Side-chain swaps in a minibinder against the acetyltransferase YpeA

The starting design is an 81-residue minibinder of strands and two helices, and the model finds no reliable placement for it on its target, the acetyltransferase YpeA from Hyphomicrobiales. All structures and outcomes here are computed predictions, untested by experiment.

Target sequence: MPVDVYQRISEENPFRAFLAALGENVLVAEIENHVVGLTAREDGDNHITDLWVDPDREGLGAGSALLHTLETRLSAKGYRIAKIDVAASNARALSLYQHRGYEIDWQERRFDPILQIELEKIGLSKTLKS

Starting binder sequence: MSVSLSLDGDELRIVITKDDGEKLNARFEFPKDVNDLEKKAIALLLVRELARFNPPGSFKSIEDFDDFMRDAVRQINELFQ

In silico complex, binder last:
Amino acid sequence: MPVDVYQRISEENPFRAFLAALGENVLVAEIENHVVGLTAREDGDNHITDLWVDPDREGLGAGSALLHTLETRLSAKGYRIAKIDVAASNARALSLYQHRGYEIDWQERRFDPILQIELEKIGLSKTLKS
Amino acid sequence: MSVSLSLDGDELRIVITKDDGEKLNARFEFPKDVNDLEKKAIALLLVRELARFNPPGSFKSIEDFDDFMRDAVRQINELFQ
């Protein structure tokens, strides 16, 4: 298994499209030369596909700063709406999005690609200023 | 699940050890014109994507995932001081 898994990842290179989009579509937050979070729009559209902030560094504004910067970029590209999903059980992330002006659009069971299970998810959106 | 990161020049090596002891190995050479912040971002995202290619149920909870990512970030920050 180790050799087969390694070869499959290397040959298929699941990161090709992702790496090609990194400079514009991915942001990291750094505090005192330490990465504390990241955000991404990996599909190149108005869906924010990643937002992660180190739980030990919450309250420092990294999540808000990442969202603000990505939203500003989306608005500059002509998007009127930003979208994001979160697990319903992730109260801290949900609180952050709602504090930043995101409103819930839907809640239903969906596959979560990080946990590799179906779970209750919440989709949110925010109208961007032009 | 756990991760070990090491750097040899511009080559990043990622080893993920599953709970059953099985290992995933990956190597990635950074493009010539990326800065340290970009390298940190690439490294973190590669670790996350490699972890997603595991069988279903690789993380038992959001807390398990957060612990994994926190350890990865700590190592990345140490590699690119």

Glu49→Pro/Arg52→Ala/Arg70→Asn makes the starting design less likely to bind, by the model. Neither version has a settled position, so contacts cannot explain this. Proline may disturb the first helix, but its effect cannot be separated from the loss of an arginine in each helix.

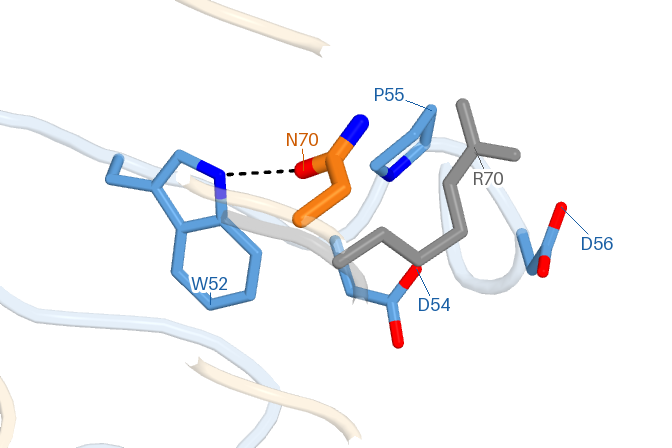
Binder Arg70→Asn, with the old side chain gray, the new one orange, and target Trp52, Asp54, Pro55 and Asp56 blue. Each close-up shows one of several predicted models, with close polar atoms joined by dashes; a bond that most other predictions lack is treated as absent in the text.

With Leu45→Phe, in the first helix, the modelled interface improves. The binder now takes a defined position, with the new ring against target Phe18, Val26, Leu38 and Glu42. A larger aromatic side chain probably fills this mostly nonpolar patch better than leucine. This becomes the best design so far.

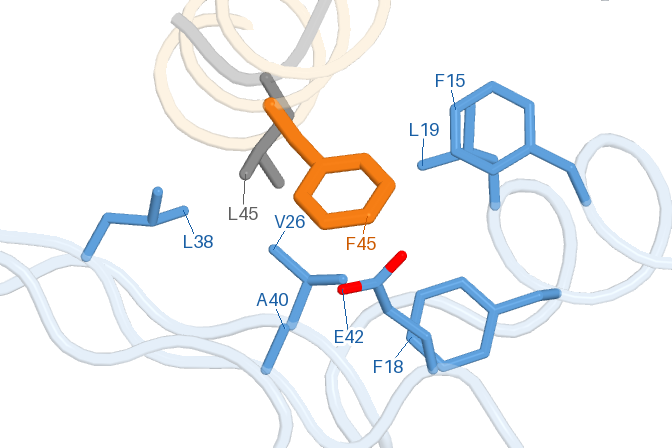
Binder Leu45→Phe among target Phe15, Phe18, Val26, Leu38 and Glu42.

Arg52→Phe/Arg70→Tyr/Asn77→His is far less likely to bind, by the model, and loses its defined position. Binder Arg52 and Arg70 had formed salt bridges with target Glu42 and Asp56, respectively, while binder Asn77 hydrogen-bonded to the backbone of target Val35. Removing these polar links together plausibly explains the loss.

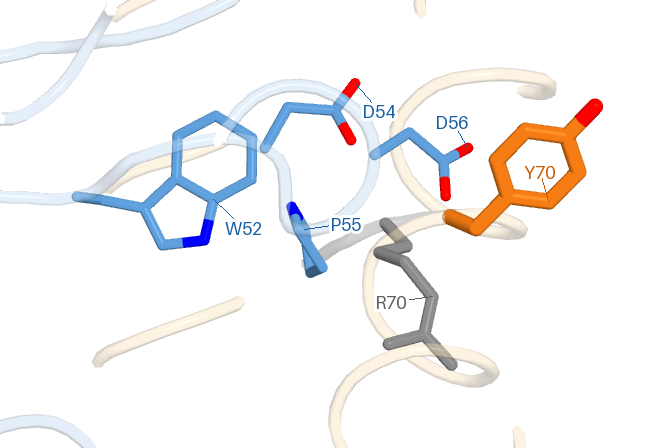
Binder Arg70→Tyr beside target Trp52, Asp54, Pro55 and Asp56.

The loop swap Pro56→Ala leaves the predicted chance of binding about the same. Proline only grazes target Gln116, and alanine has no lasting contact. The binder shifts and gains contacts with target Leu19 and Val5 without clear benefit, so the swap is not kept.

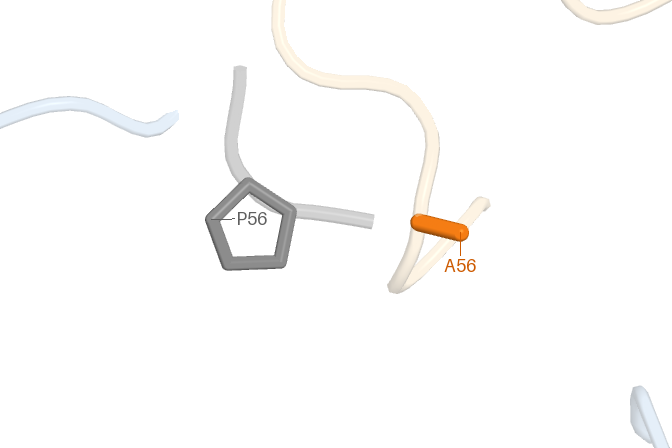
Binder Pro56→Ala, with the old binder laid onto the new pose and no target residue close enough to draw.

The modelled interface deteriorates with Met69→Ile/Asn77→Ser, both in the second helix, and the placement becomes uncertain. Methionine had rested on target Trp52, and asparagine on target His34 and Val35. The shorter replacements may fail to reach these partners, though either swap could be responsible.

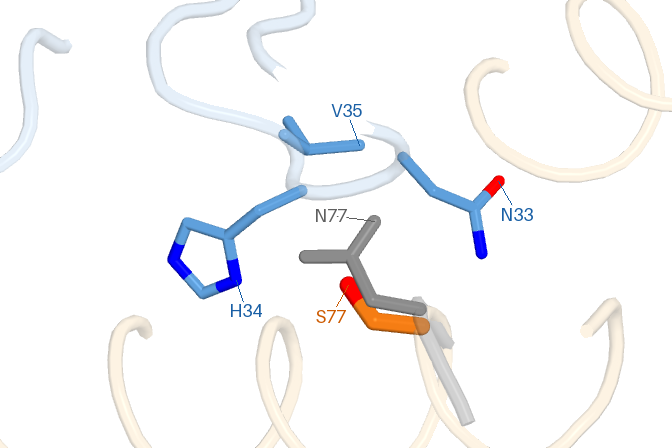
Binder Asn77→Ser beside target Asn33, His34 and Val35.

Lys40→Ala, in the first helix, makes little difference to the prediction and is set aside. Alanine still touches target Val35 but gives up a salt bridge to target Glu30 and a hydrogen bond to the backbone of target Asn33. A shift that brings binder Phe28 onto target Phe15 may compensate.

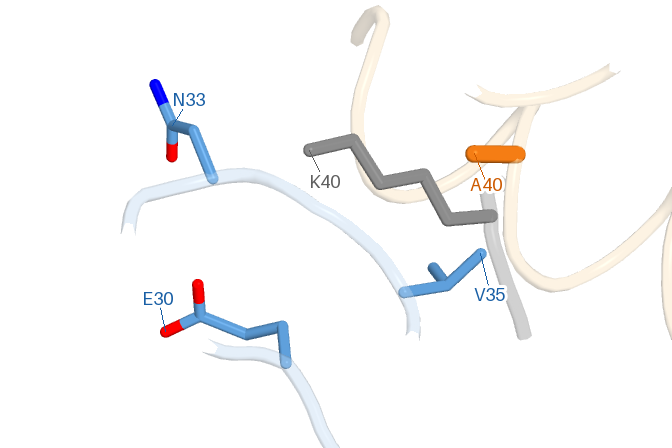
Binder Lys40→Ala with target Glu30, Asn33 and Val35.

After Phe28→Ile/Leu44→Gln, the modelled interface deteriorates sharply and no dependable placement remains. Binder Phe28, in the third strand, had no persistent contact, and binder Leu44 only brushed target Val35 and Leu38, so contacts explain little. Polar glutamine may suit that nonpolar surface poorly, or the binder's own packing may suffer.

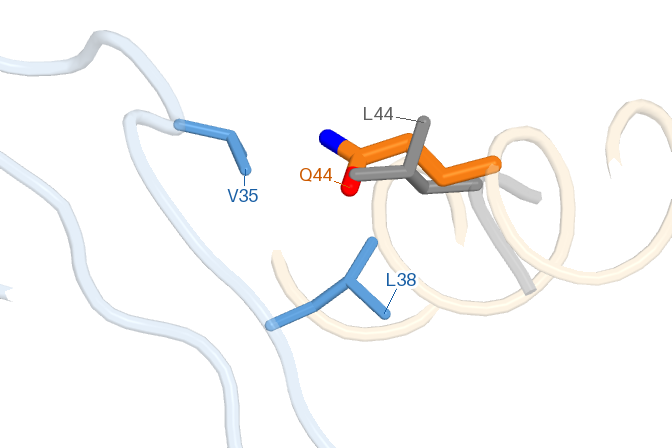
Binder Leu44→Gln near target Val35 and Leu38.

Phe65→Ile, in the second helix, is about as likely to bind, by the model, and is not retained. The side chain moves from target Trp52 and Ile114 to target Leu115. The shifted binder gains a backbone hydrogen bond to target Ile114 but loses its salt bridge to target Glu42, among changes that seem to cancel.

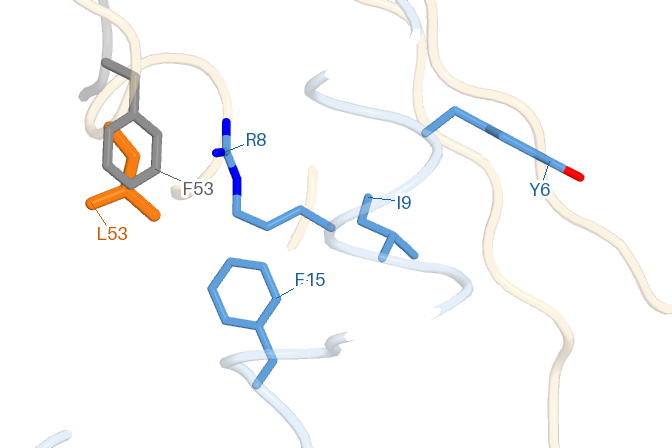
Binder Phe53→Leu with target Tyr6, Arg8, Ile9 and Phe15.

Phe53→Leu, a first-helix swap tried just before Phe65→Ile, likewise leaves the prediction level and is dropped. Neither side chain holds a steady contact, and new contacts elsewhere with target Tyr6 and Ile114 bring no evident gain.

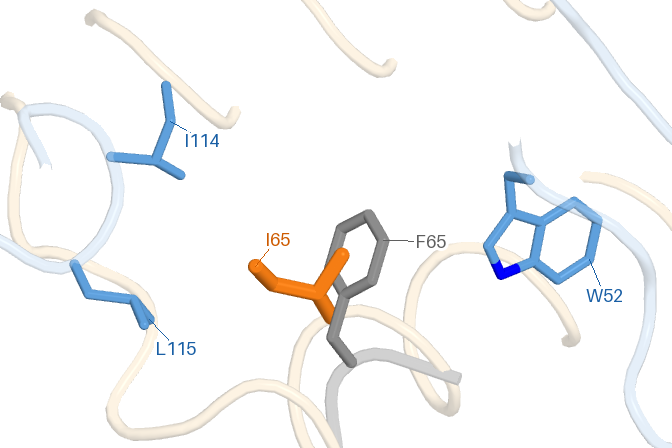
Binder Phe65→Ile with target Trp52, Ile114 and Leu115.

Phe45→Leu/Asn77→Arg makes binding less likely, by the model, and the binder no longer settles. It removes both the ring lying against target Phe18, Val26 and Leu38 and the asparagine bonded to the backbone of target Val35. This fits the earlier benefit of phenylalanine, although the arginine may also contribute.

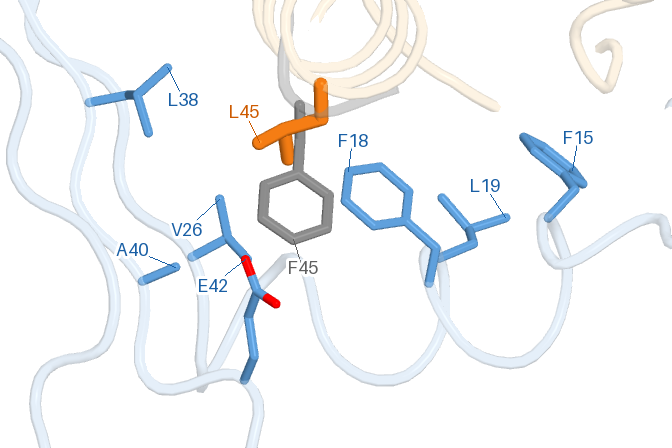
Binder Phe45→Leu among target Phe15, Phe18, Val26, Leu38 and Glu42.

With Glu38→Val, the modelled interface is no better or worse, and the swap is left behind. This first-helix glutamate scarcely reaches target Leu22, and valine finds no regular partner, suggesting a peripheral position.

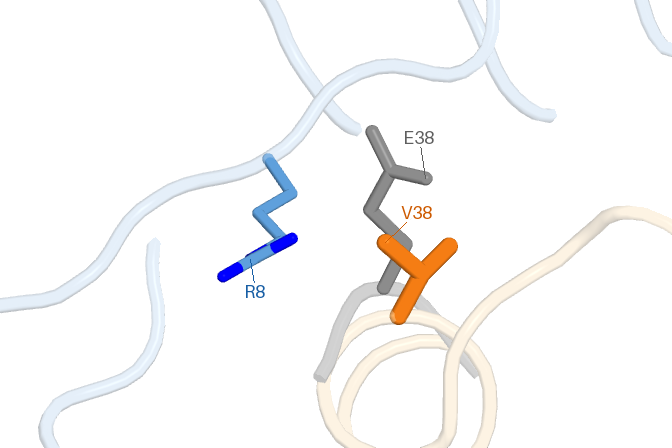
Binder Glu38→Val with target Arg8.

Glu49→Lys/Pro56→Ala/Val73→Leu is more likely to bind, by the model, and becomes the best design so far. Binder Glu49 had placed a negative charge near target Glu42, whereas lysine forms a salt bridge with it. In the second helix, valine had touched only target Trp52, while the longer leucine also reaches target Val35, Val36 and Asp54. Since the loop swap alone was neutral, charge matching and fuller packing are the likelier causes, in unknown shares.

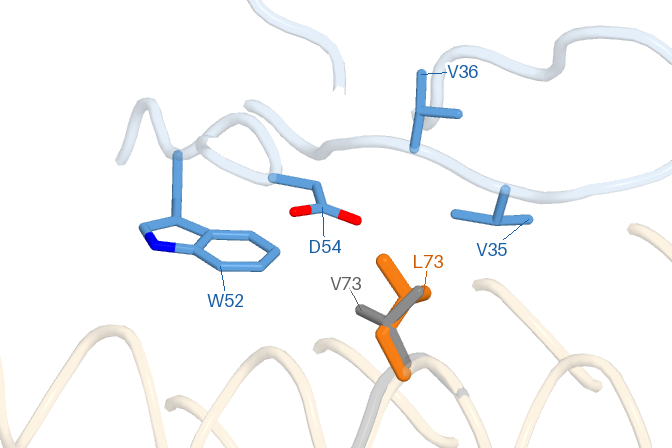
Binder Val73→Leu with target Val35, Val36, Trp52 and Asp54.

Under Phe28→Tyr/Phe65→Trp/Arg70→Tyr, the modelled interface deteriorates. Binder residue 28 moves from target Phe15 to Leu19, and tryptophan merely keeps the existing contact with target Ile114. Binder Tyr70 trades the salt bridge to target Asp56 for a hydrogen bond and leaves target Trp52 and Pro55, which may be the main cost.

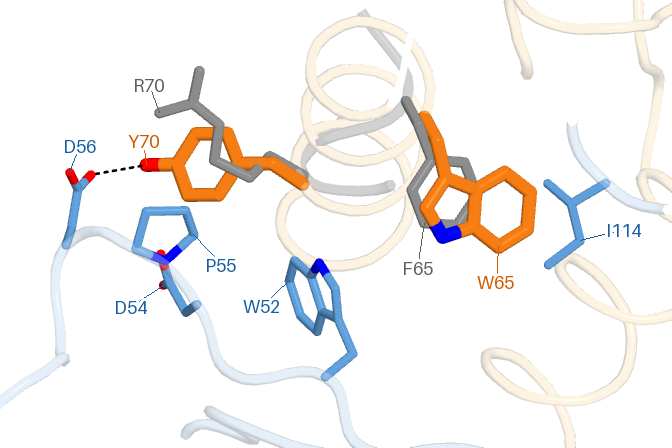
Binder Arg70→Tyr and Phe65→Trp with target Trp52, Asp54, Asp56 and Ile114.

Ala26→Met/Ala41→Lys/Leu44→Ile lowers the predicted likelihood of binding. The strand methionine makes no stable contact, and isoleucine touches target Leu38 as leucine did. Lysine keeps alanine's contact with target Val28 and adds a hydrogen bond to the backbone of target Val26. However, the binder shifts and its Phe45 leaves target Leu38 and Ala40, perhaps because lysine crowds the helix face.

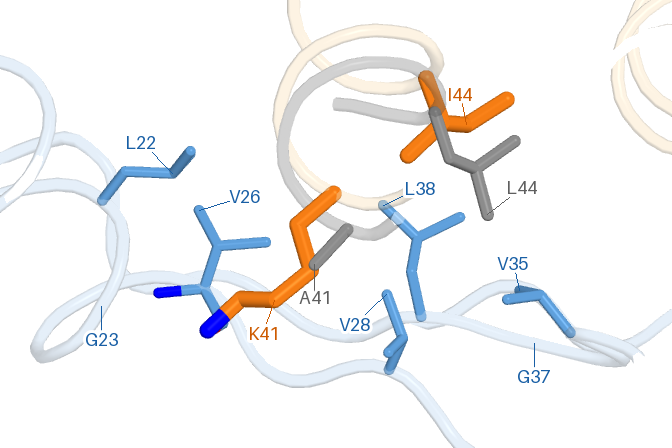
Binder Ala41→Lys and Leu44→Ile with target Val26, Val28, Val35 and Leu38.

Glu38→Gln/Ile42→Thr/Ile62→Tyr improves the modelled interface and is carried forward. The first-helix swaps give up contacts with target Leu19 and Leu22. In the second helix, isoleucine had only skimmed target Leu115, whereas tyrosine lies against target Ala87, Ile114 and Leu115 and hydrogen-bonds to target Asp112. Its ring and hydroxyl appear to suit this mixed surface, though it is never tested alone.

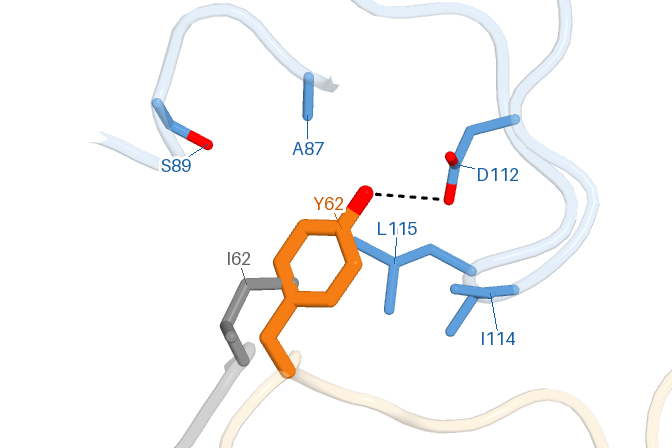
Binder Ile62→Tyr with target Ala87, Asp112, Ile114 and Leu115.

For Leu46→Gly/Arg48→Tyr/Lys49→Arg, all in the first helix, the prediction hardly moves, and the best design so far stands. Binder position 46 has no steady partner either way. Tyrosine replaces a salt bridge to target Asp50 with a hydrogen bond, while the new arginine preserves the bridge to target Glu42 but approaches the like-charged target Arg8.

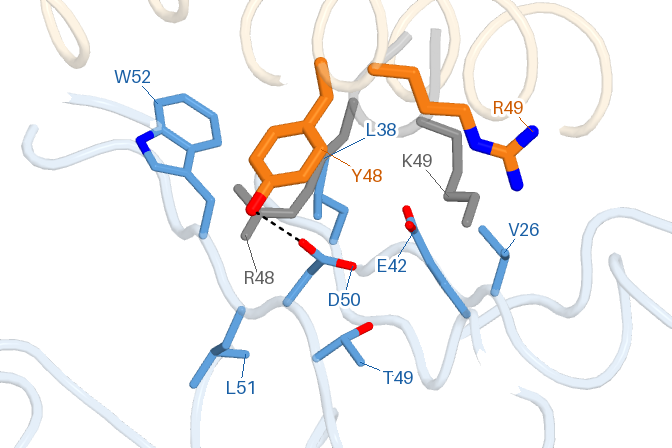
Binder Arg48→Tyr and Lys49→Arg with target Leu38, Glu42 and Asp50.

Ala51→Gly leaves binding about equally likely, by the model, and is not adopted. The binder shifts, but this first-helix position engages the target with neither residue.

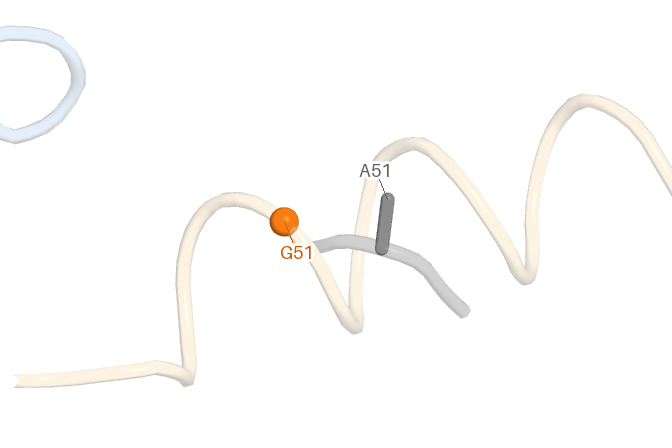
Binder Ala51→Gly, with no target residue near enough to draw.

Ala26→Phe/Phe28→Leu/Leu46→Phe yields a comparable modelled interface and is also passed over. Of the old side chains, only binder Phe28 faintly touches target Tyr6, and none of the new ones makes lasting contact. Added bulk here apparently offers the target little.

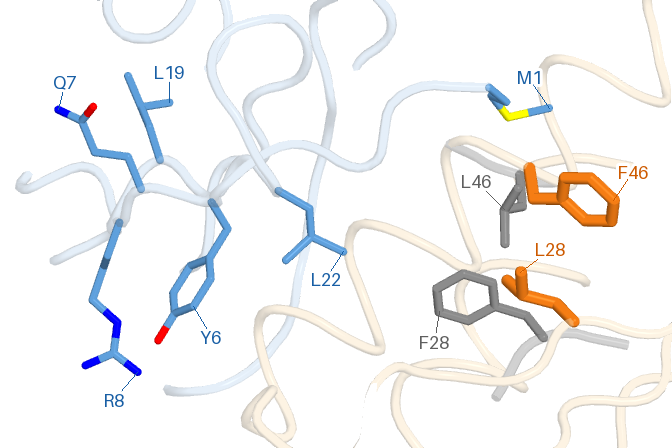
Binder Phe28→Leu and Leu46→Phe with target Tyr6, Arg8, Leu19 and Leu22.

With Arg52→Ile/Phe65→Ile, the design is more likely to bind, by the model, and both swaps are kept. Binder residue 52 exchanges salt bridges to target Glu42 and Asp50 for nonpolar contact with target Ile114. Binder residue 65 leaves target Trp52 and only grazes target Ile114 and Leu115. As the pose shifts, binder Lys49 takes up target Asp50, and binder Phe53 meets target Ile114. This may explain why binder Arg52 is now dispensable, since earlier variants lacking it still carried binder Glu49.

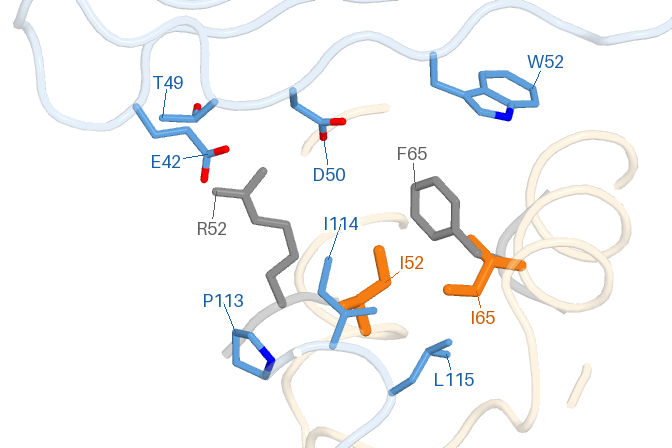
Binder Arg52→Ile and Phe65→Ile with target Glu42, Asp50, Trp52, Ile114 and Leu115.

This last variant is the best overall, with a confidently modelled interface, and is predicted to be far more likely to bind than the start. It carries Glu38→Gln/Ile42→Thr/Leu45→Phe/Glu49→Lys/Arg52→Ile/Pro56→Ala/Ile62→Tyr/Phe65→Ile/Val73→Leu.

Final binder sequence: MSVSLSLDGDELRIVITKDDGEKLNARFEFPKDVNDLQKKATALFLVRKLAIFNPAGSFKSYEDIDDFMRDALRQINELFQ

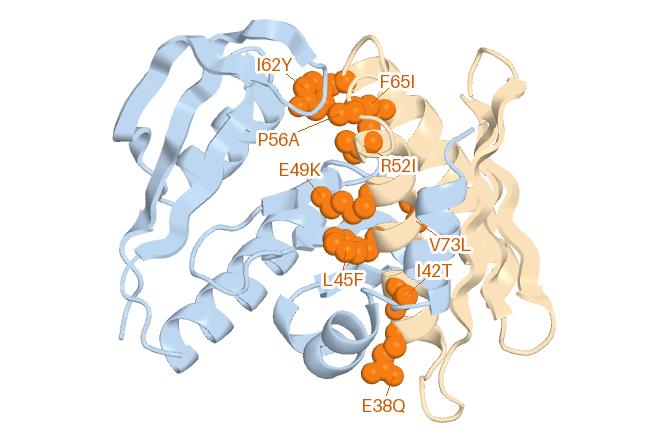
The final complex, with the target pale blue, the binder pale orange and side chains that differ from the start as orange spheres.

The predictions favor phenylalanine at binder position 45, against target Phe15, Phe18 and Val26, the only gain traced to a single swap. Grouped swaps support leucine at binder 73 against target Val35, Val36 and Trp52, and tyrosine at binder 62 and isoleucine at binder 52 along the target loop from Asp112 to Leu115. They also favor positive side chains at binder 49, facing target Glu42 and Asp50, and at binder 70, facing target Asp56. Binder Ala41, Leu44, Met69 and Asn77 seem worth keeping, although each is changed only alongside other residues. The predictions argue against a negative charge beside target Glu42 and, more tentatively, against bulk at binder 41 or a polar group at binder 44.